Minibinder variants against the bacterial ribonuclease VapC

Target sequence: MHKILLDTGAFVALLDKSEGKHVQCAEFLKTFNGEIYTTEPVLTETLYLLGPSIKAERACVDFILQGGVTLVPQSHESLSRAIILMEKYKDIPMDFADATLVVLAEETDIDEVLTLDRKGFQAYRIHGRKSFRIWPR

Starting binder sequence: FDLDFSTLTPEETEEYRKGLEAILKDDSLSPEQKATLIFLLNVEYFGVDLDLDPDSPGAKRRRRYFARKGDLDEDDNSPEGKRRRARRRELLQ

Co-folded model of the target and the binder:
């Protein structure tokens, strides 16, 4: 089963037709055959960026509720690992939402990400070793 | 998703209904693919342009976020774009 992580910038771009990368992200998803995963901090950041449009916020949440995206909660273990990664990548910097996606990658061995932050994710390593495969190309 | 059909022409309404029916009837699609394709169809016909007012607080927040993330800045050769790229390069050292 093909699995991909969804980052904030791409999530916003999918919901906002005026965003410059909207078409690239949407076209990727039209042909994607697999499961999309994200984290609660990514969702929080996405909703903040979509606000104050309740229409966009509802569309975002409904995409998850209808089964388009799987929302993975944080645990004590994931929080502990996330802060270690944020310290390691403090000079990028890595924000908390990015850290939770890298931890999710480590917990699940998912190495693909749909993101508009190519430079950040090009630098991050899964288990300190494996690079992300970044979409859209 | 807010499906306000009063915003569509009769032609757009028929196009939307045909598209939705095609997705729902396609047995080659997983439930996740159906959810994704329906989401994209809804954005196409009922989605928003969040930057209609470029000076709204929301538009400013989105611009700051994407400026920090960098890839949208590669073609921005204004003084602000150059400063953002330089700061990002510094942070990656």
């Amino acid at each position: 089963m093909h699995k991909i992580l969804l980052d904030t910038g791409a999530f916003v771009a999918l919901l906002d037709k005026s965003e410059g990368k909207h078409v690239q992200c949407a076209e990727f998803l039209k042909t994607f055959n697999g499961e999309i995963y994200t984290t609660e901090p990514v969702l929080t950041e996405t909703l903040y960026l979509l606000g104050p449009s309740i229409k966009a916020e509802r569309a975002c949440v409904d995409f998850i509720l209808q089964g388009g995206v799987t929302l993975v909660p944080q645990s004590h273990e994931s929080l502990s690992r996330a802060i270690i990664l944020m310290e390691k990548y403090k000079d990028i910097p890595m924000d908390f939402a990015d850290a939770t996606l890298v931890v999710l990658a480590e917990e699940t061995d998912i190495d693909e990400v749909l993101t508009l932050d190519r430079k950040g994710f090009q630098a991050y390593r899964i288990h300190g070793r494996k690079s992300f495969r970044i979409w859209p190309r | 998703f807010d499906l306000d059909f009063s915003t569509l022409t009769p032609e757009e309404t028929e196009e939307y209904r045909k598209g939705l029916e095609a997705i729902l009837k396609d047995d080659s699609l997983s439930p996740e693919q159906k959810a994704t394709l329906i989401f994209l169809l809804n954005v196409e016909y009922f989605g928003v342009d969040l930057d209609l007012d470029p000076d709204s607080p929301g538009a400013k927040r989105r611009r700051r976020y994407f400026a920090r993330k960098g890839d949208l800045d590669e073609d921005d050769n204004s003084p602000e774009g150059k400063r953002r790229r330089a700061r990002r390069r510094e942070l990656l050292q």

Every structure and every effect on binding described here is computed, not measured in an experiment.

Design 1. F39E makes a poorer predicted binder than the start, which remains the running best. In binder helix 2, Phe39 rests against target Leu14, Leu15 and Phe63. Glu39 keeps Phe63 but leaves the leucines for target Gln66 and the like-charged Asp62. Lost hydrophobic packing and charge repulsion probably both contribute.

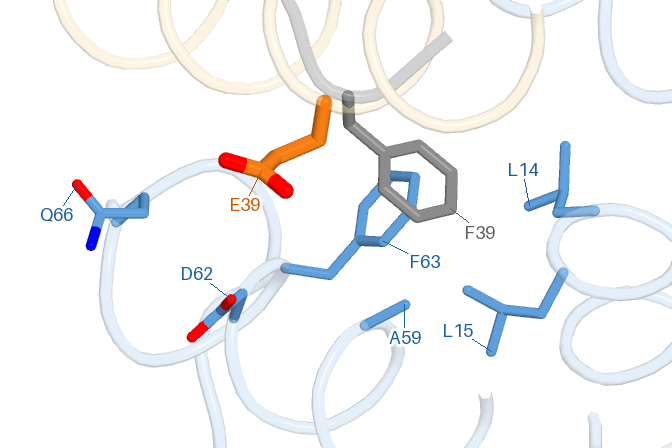
F39E near target Leu14, Leu15, Asp62 and Phe63, with the old side chain gray, the new one orange and target residues blue. Throughout, dashed lines are the polar contacts of just the one model drawn; a bond that most other predictions lack is treated as absent in the text.

Design 2. L92Y is predicted to be tolerated, without gain, and is not kept. In helix 4, Leu92 only grazes target Ala123, whereas Tyr92 lies against target Ile92. Elsewhere, binder Phe66 loses touch with target Leu116.

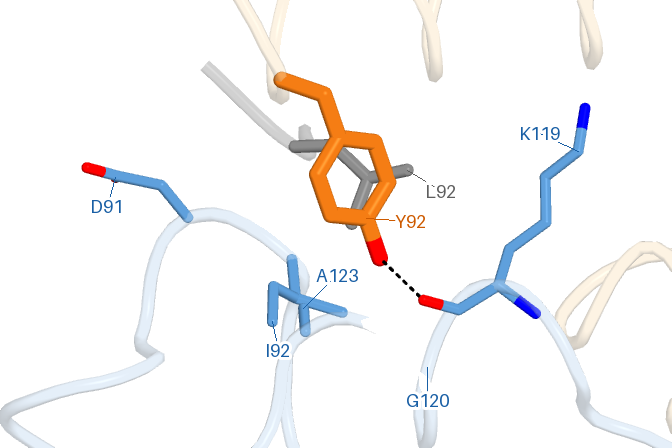
L92Y near target Ile92, Lys119 and Ala123.

Design 3. With D49R, predicted affinity rises, and this becomes the running best. Loop residue Asp49 hydrogen-bonds to target Ser18 but sits near the acidic target Asp16. Arg49 gives up that bond while still touching Ser18, which now bonds to the backbone of binder Leu50 and Asp51. Asp51 is also no longer close to Asp16. Less repulsion and a better-seated loop are the likely benefits.

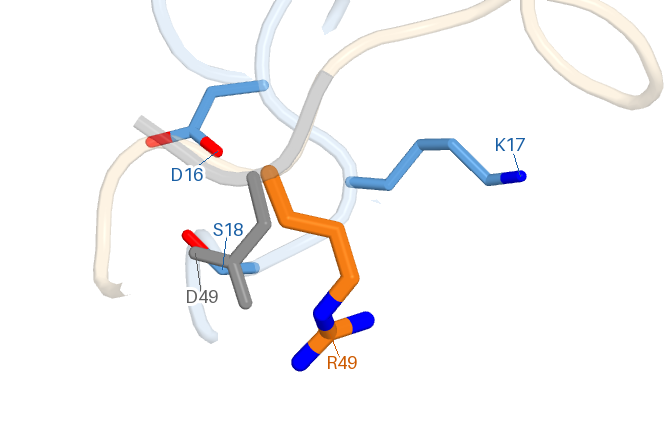
D49R beside target Asp16, Lys17 and Ser18.

Design 4. E80Q leaves predicted affinity about level, so the running best stands. In this design, neither side chain at this helix 4 position makes a lasting contact with the target.

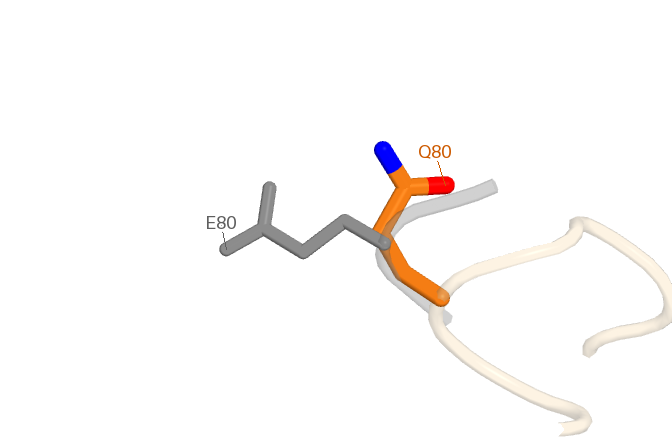
E80Q, with no target residue near enough to draw.

Design 5. E44K is expected to have little effect on affinity and is not carried forward. Both residues hydrogen-bond from helix 2 to target Lys17 through their backbone, which may be why reversing the side-chain charge matters so little.

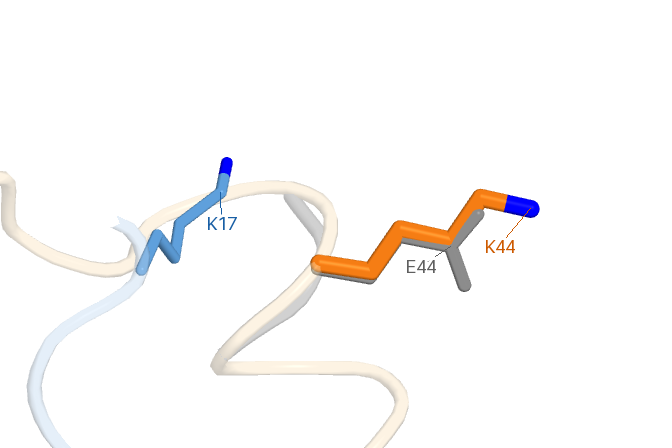
E44K beside target Lys17.

Design 6. V43Y is predicted to destabilize the complex severely and is dropped. Val43 in helix 2 touches only target Lys17. Tyr43 reaches target Leu14 through Lys17, as well as His22, and adds hydrogen bonds to the target backbone. These extra contacts do not explain the loss, though the ring may be too bulky for a site that suits valine.

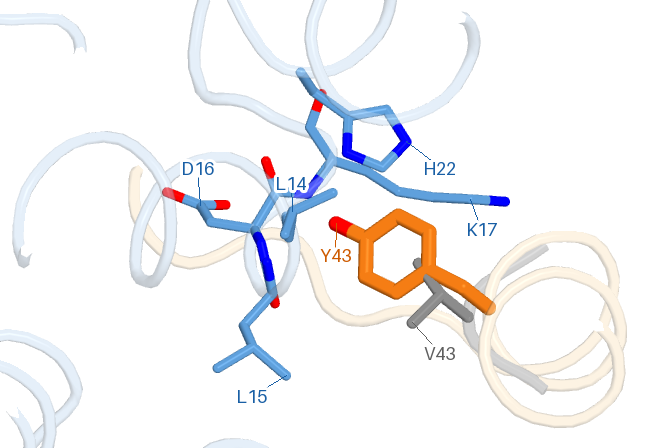
V43Y among target Leu14, Leu15, Asp16, Lys17 and His22.

Design 7. Predicted affinity falls with D51I, so Asp51 stays. Either loop residue touches target Ser18 and bonds to it through the binder backbone. Binder Arg49 now lies against the like-charged target Lys17, but the contacts offer no clear cause.

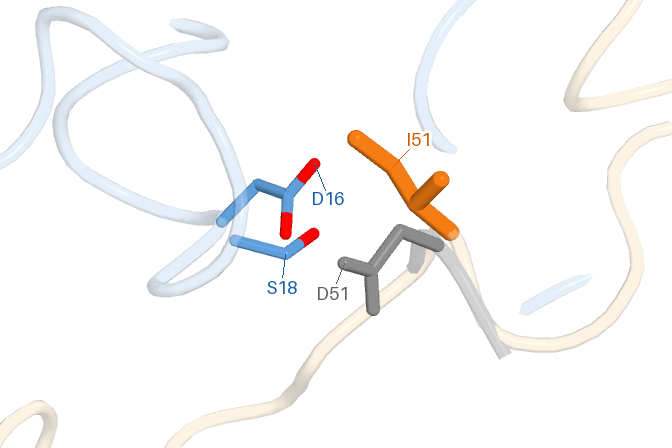
D51I near target Asp16 and Ser18.

Design 8. R63D is expected to enhance affinity and joins D49R in the running best. Neither residue at this helix 3 position holds a steady target contact, so the effect appears indirect. In helix 4, binder Arg84 gains a hydrogen bond to the backbone of target Ser18, and binder Arg88 forms a salt bridge with target Glu19. Binder Arg49 picks up target Lys17, while contacts with target Asp91 and Lys119 are lost.

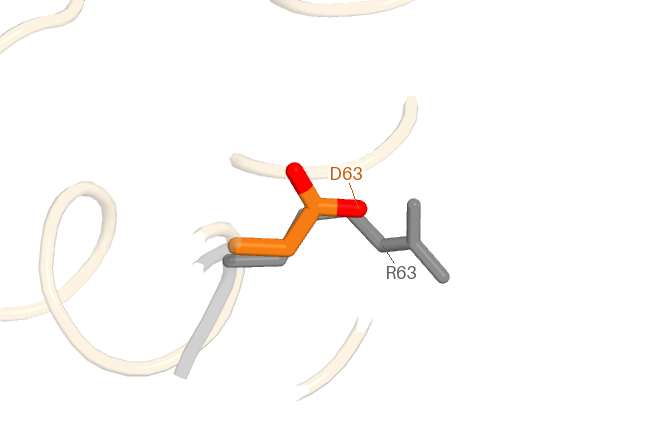
R63D, with no target residue in drawing range.

Design 9. R62N gives a much poorer predicted binder and is discarded. Like Arg62 in helix 3, Asn62 touches target Leu49 and hydrogen-bonds to its backbone, but binder Arg88 loses its salt bridge to target Glu19. Arginine's positive charge may matter here, in the neighborhood of target Asp16.

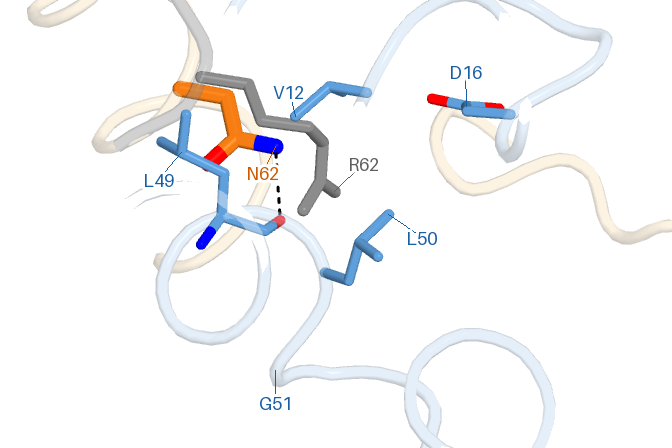
R62N near target Val12, Asp16 and Leu49.

Design 10. L50H is predicted to be damaging, and the running best is unchanged. In the binder loop, His50 preserves leucine's backbone bonds to target Asp16 and Ser18 and its packing against target Asp16 and Leu50. It even adds a hydrogen bond to Asp16. An aliphatic side chain probably suits the neighboring target leucine better than a polar ring does.

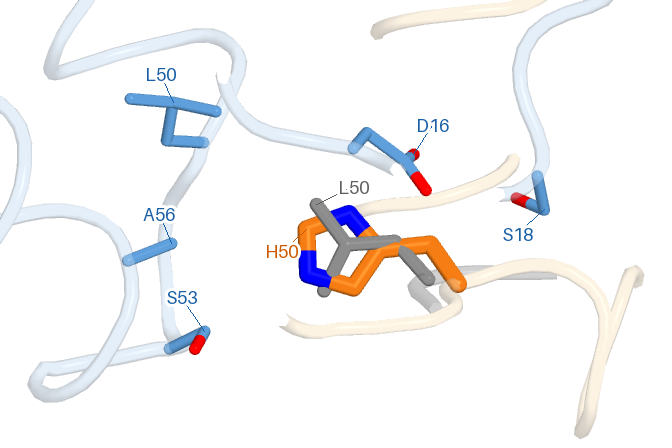
Binder L50H beside target Asp16, Ser18 and Leu50.

Design 11. With R62Y, predicted affinity falls sharply, so Arg62 is retained. Tyr62 touches target Val12 and Leu49 and hydrogen-bonds to target Asp16, but lacks arginine's bond to the Leu49 backbone. Binder Arg61 also loses its bond to target Gly51. Asparagine and tyrosine both fare badly, suggesting a need for a long, positively charged side chain.

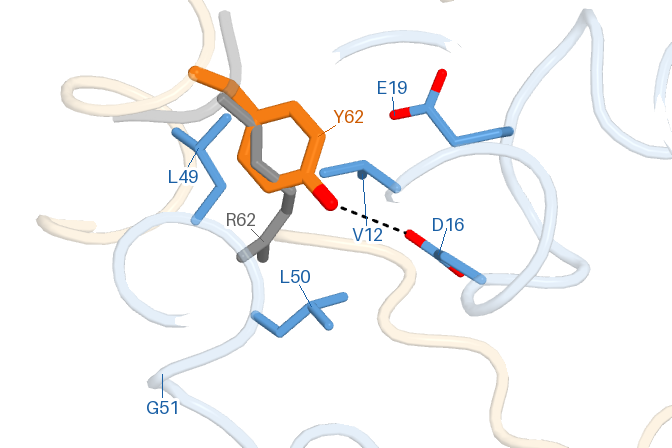
R62Y near target Val12, Asp16, Leu49 and Gly51.

Design 12. Y65D is expected to reduce affinity greatly and is set aside. Tyr65 in helix 3 lies against target Thr8, Gly9 and Leu49 and hydrogen-bonds to the Gly9 backbone. Asp65 makes no lasting contact, the binder shifts, and binder Arg61 loses its bonds to the target backbone. The aromatic ring seems to anchor this helix.

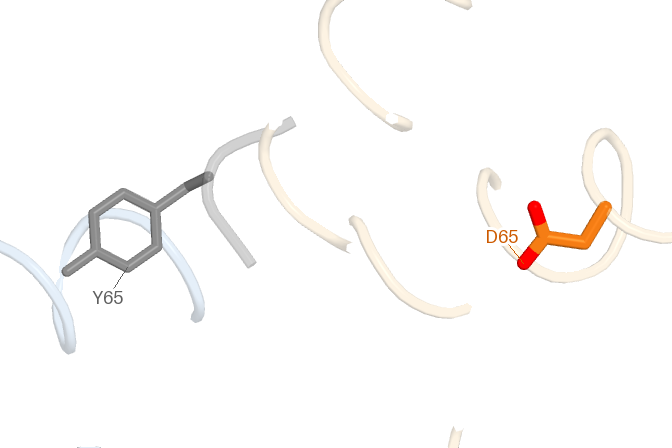
Y65D, with the old binder overlaid on the new pose and no target residue close enough to draw.

Design 13. The L40F variant is a poorer predicted binder and is not kept. Phe40 retains leucine's contacts with target Ala26, Leu29 and Lys30 and adds target Leu14. However, its helix 2 neighbors Ala35, Thr36 and Phe39 lose target Gly67, Phe63 and Leu14, respectively. The larger ring may disturb the fit of the helix as a whole.

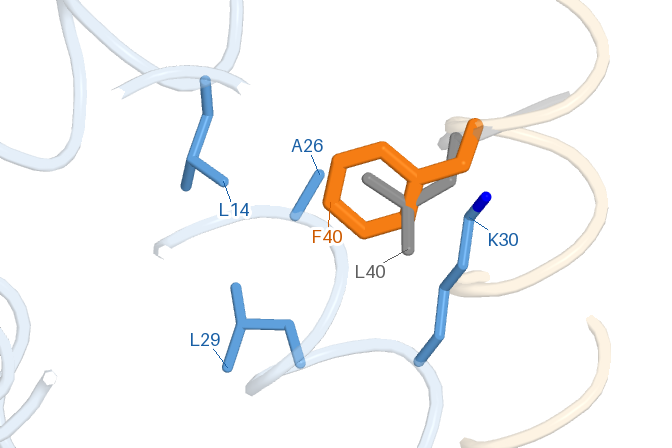
L40F among target Leu14, Ala26, Leu29 and Lys30.

Design 14. D73A is predicted to be tolerated but offers no advantage, so Asp73 remains. Neither residue at this loop position engages the target steadily, consistent with the neutral outcome.

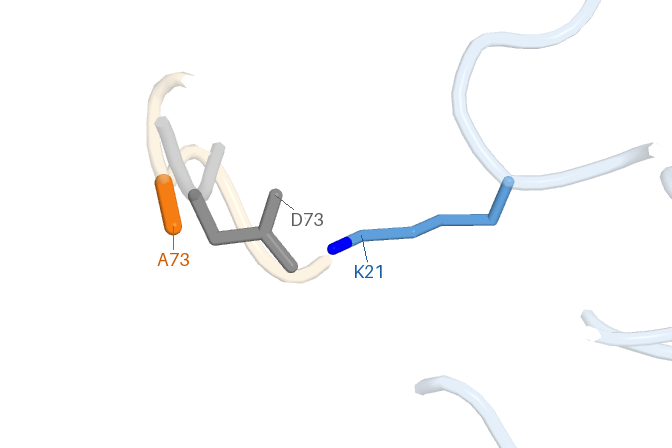
D73A near target Lys21.

Design 15. R84L is predicted to destabilize the complex and is dropped. Arg84 in helix 4 hydrogen-bonds to the backbone of target Ser18, which a leucine side chain cannot do. Binder Arg88 also trades its salt bridge with target Glu19 for a place near the like-charged target Lys119. Losing these polar links plausibly loosens the helix.

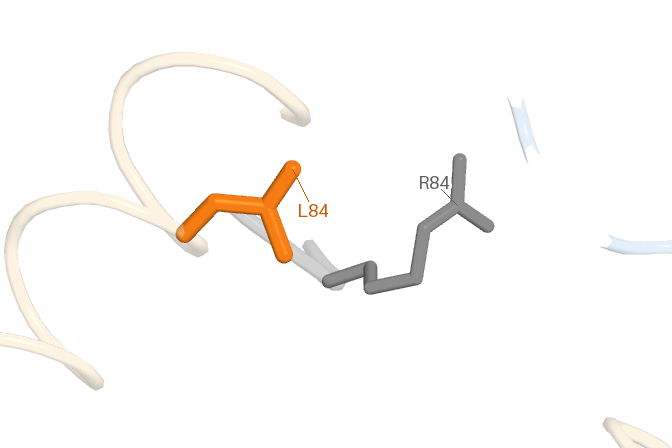
R84L, with the old binder superimposed on the new pose and no target residue near enough to show.

Design 16. Predicted affinity holds about steady with Q33R, and the running best stands. Gln33 in helix 2 touches and hydrogen-bonds to target Asn33. Arg33 still touches it but bonds instead to the backbone of target Leu29, Lys30 and Phe32, apparently an even exchange.

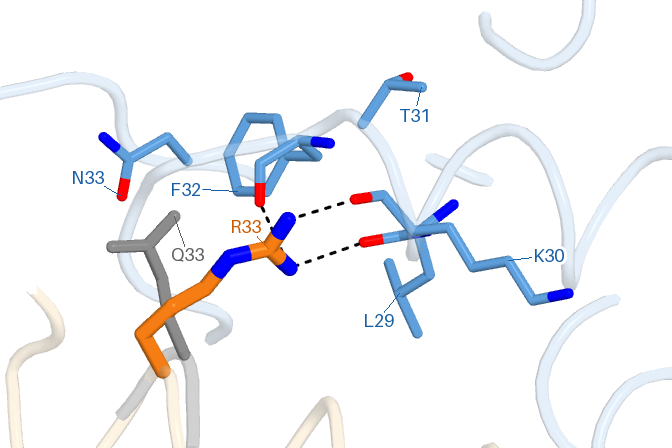
Q33R near target Leu29, Lys30, Phe32 and Asn33.

Design 17. L50Y is expected to reduce affinity and is not carried forward. Tyr50 keeps leucine's contacts, reaches target Ser53 and hydrogen-bonds to the backbone of target Leu50, while binder Arg49 loses target Lys17. As with histidine, a polar ring seems to fit this loop less well despite the added bond.

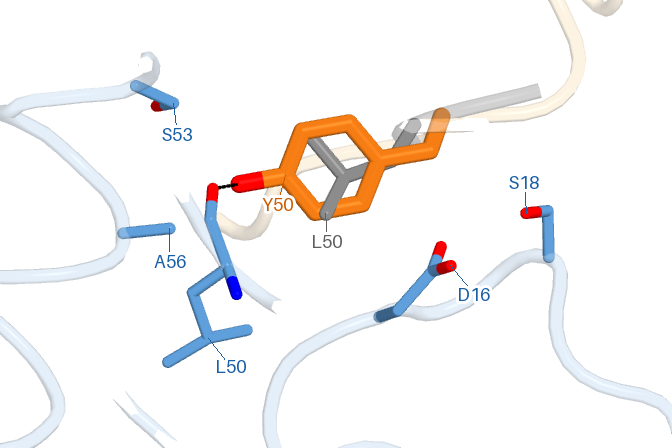
Binder L50Y beside target Asp16, Ser18, Leu50 and Ser53.

Design 18. With R61M, predicted affinity falls, so Arg61 stays in helix 3. Methionine still lies against target Tyr48 but cannot reproduce arginine's hydrogen bonds to the backbone of target Tyr48 and Gly51. Those bonds likely account for the difference.

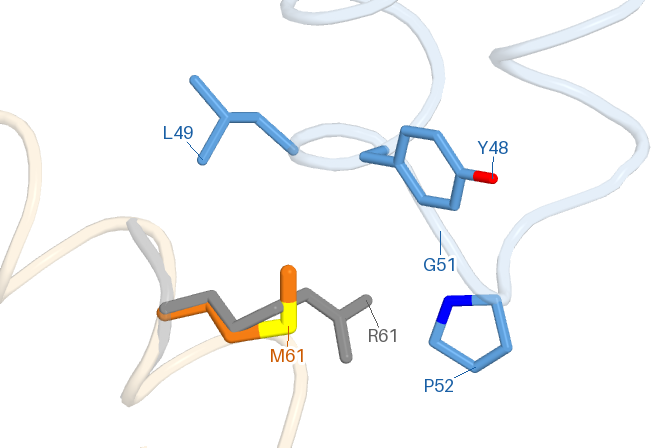
R61M near target Tyr48 and Gly51.

Design 19. E80Q, now alongside R63D, is predicted to be advantageous and enters the running best. Glu80 has no steady target contact, whereas Gln80 hydrogen-bonds to the backbone of target Ser18 and Gly20. Binder Arg62 gains a salt bridge with target Asp16, and binder Phe66 and Asp71 engage target Leu116, although binder Arg84 and Arg88 lose their respective links to target Ser18 and Glu19. The same change is neutral in design 4, so R63D may position helix 4 where the amide, unlike a carboxylate, can donate hydrogen bonds.

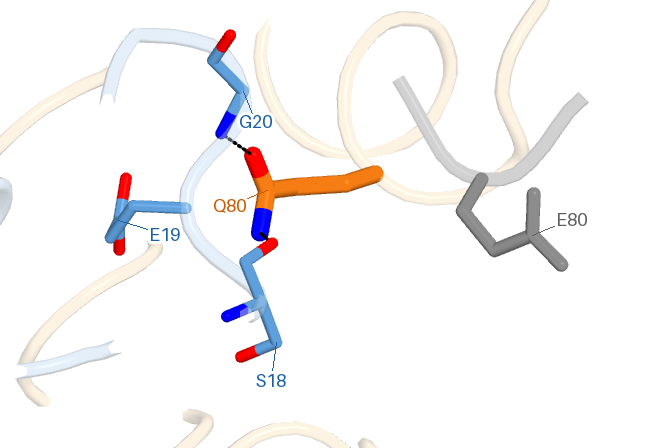
E80Q near target Ser18, Glu19 and Gly20, with the old binder overlaid on the new pose.

Design 19 is the best overall. It carries D49R, R63D and E80Q, has a confidently modelled interface, and is a far better predicted binder than the start.

Final binder sequence: FDLDFSTLTPEETEEYRKGLEAILKDDSLSPEQKATLIFLLNVEYFGVRLDLDPDSPGAKRRDRYFARKGDLDEDDNSPQGKRRRARRRELLQ

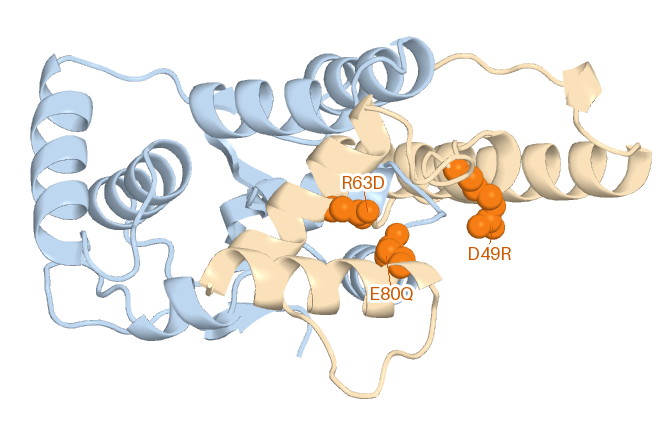
The final complex, with the target pale blue, the binder pale orange and side chains that differ from the start as orange spheres.

Against VapC, the predictions favor hydrophobic side chains of well-matched size in helix 2. Binder Phe39 covers target Leu14, Leu15 and Phe63, while Leu40 and Val43 fare better than the larger aromatic replacements tried. In the following loop, they favor arginine over aspartate at 49, leucine at 50 and aspartate at 51, with the loop backbone bonding to target Asp16 through Ser18.

In helix 3, the predictions favor Arg61 for bonds to the target backbone, Arg62 for positive charge near target Asp16, and the ring of Tyr65 against target Thr8 and Leu49. Binder Asp63 seems to help indirectly, and with it the hydrogen-bond donors Gln80 and Arg84 are preferred near target Ser18 through Gly20. Binder positions 33, 44, 73 and 92 tolerate the changes tried.

The changes to avoid are acids in place of binder Phe39 or Tyr65, loss of arginine at 61, 62 or 84, and rings at 40, 43 or 50, where added contacts come with lower predicted affinity.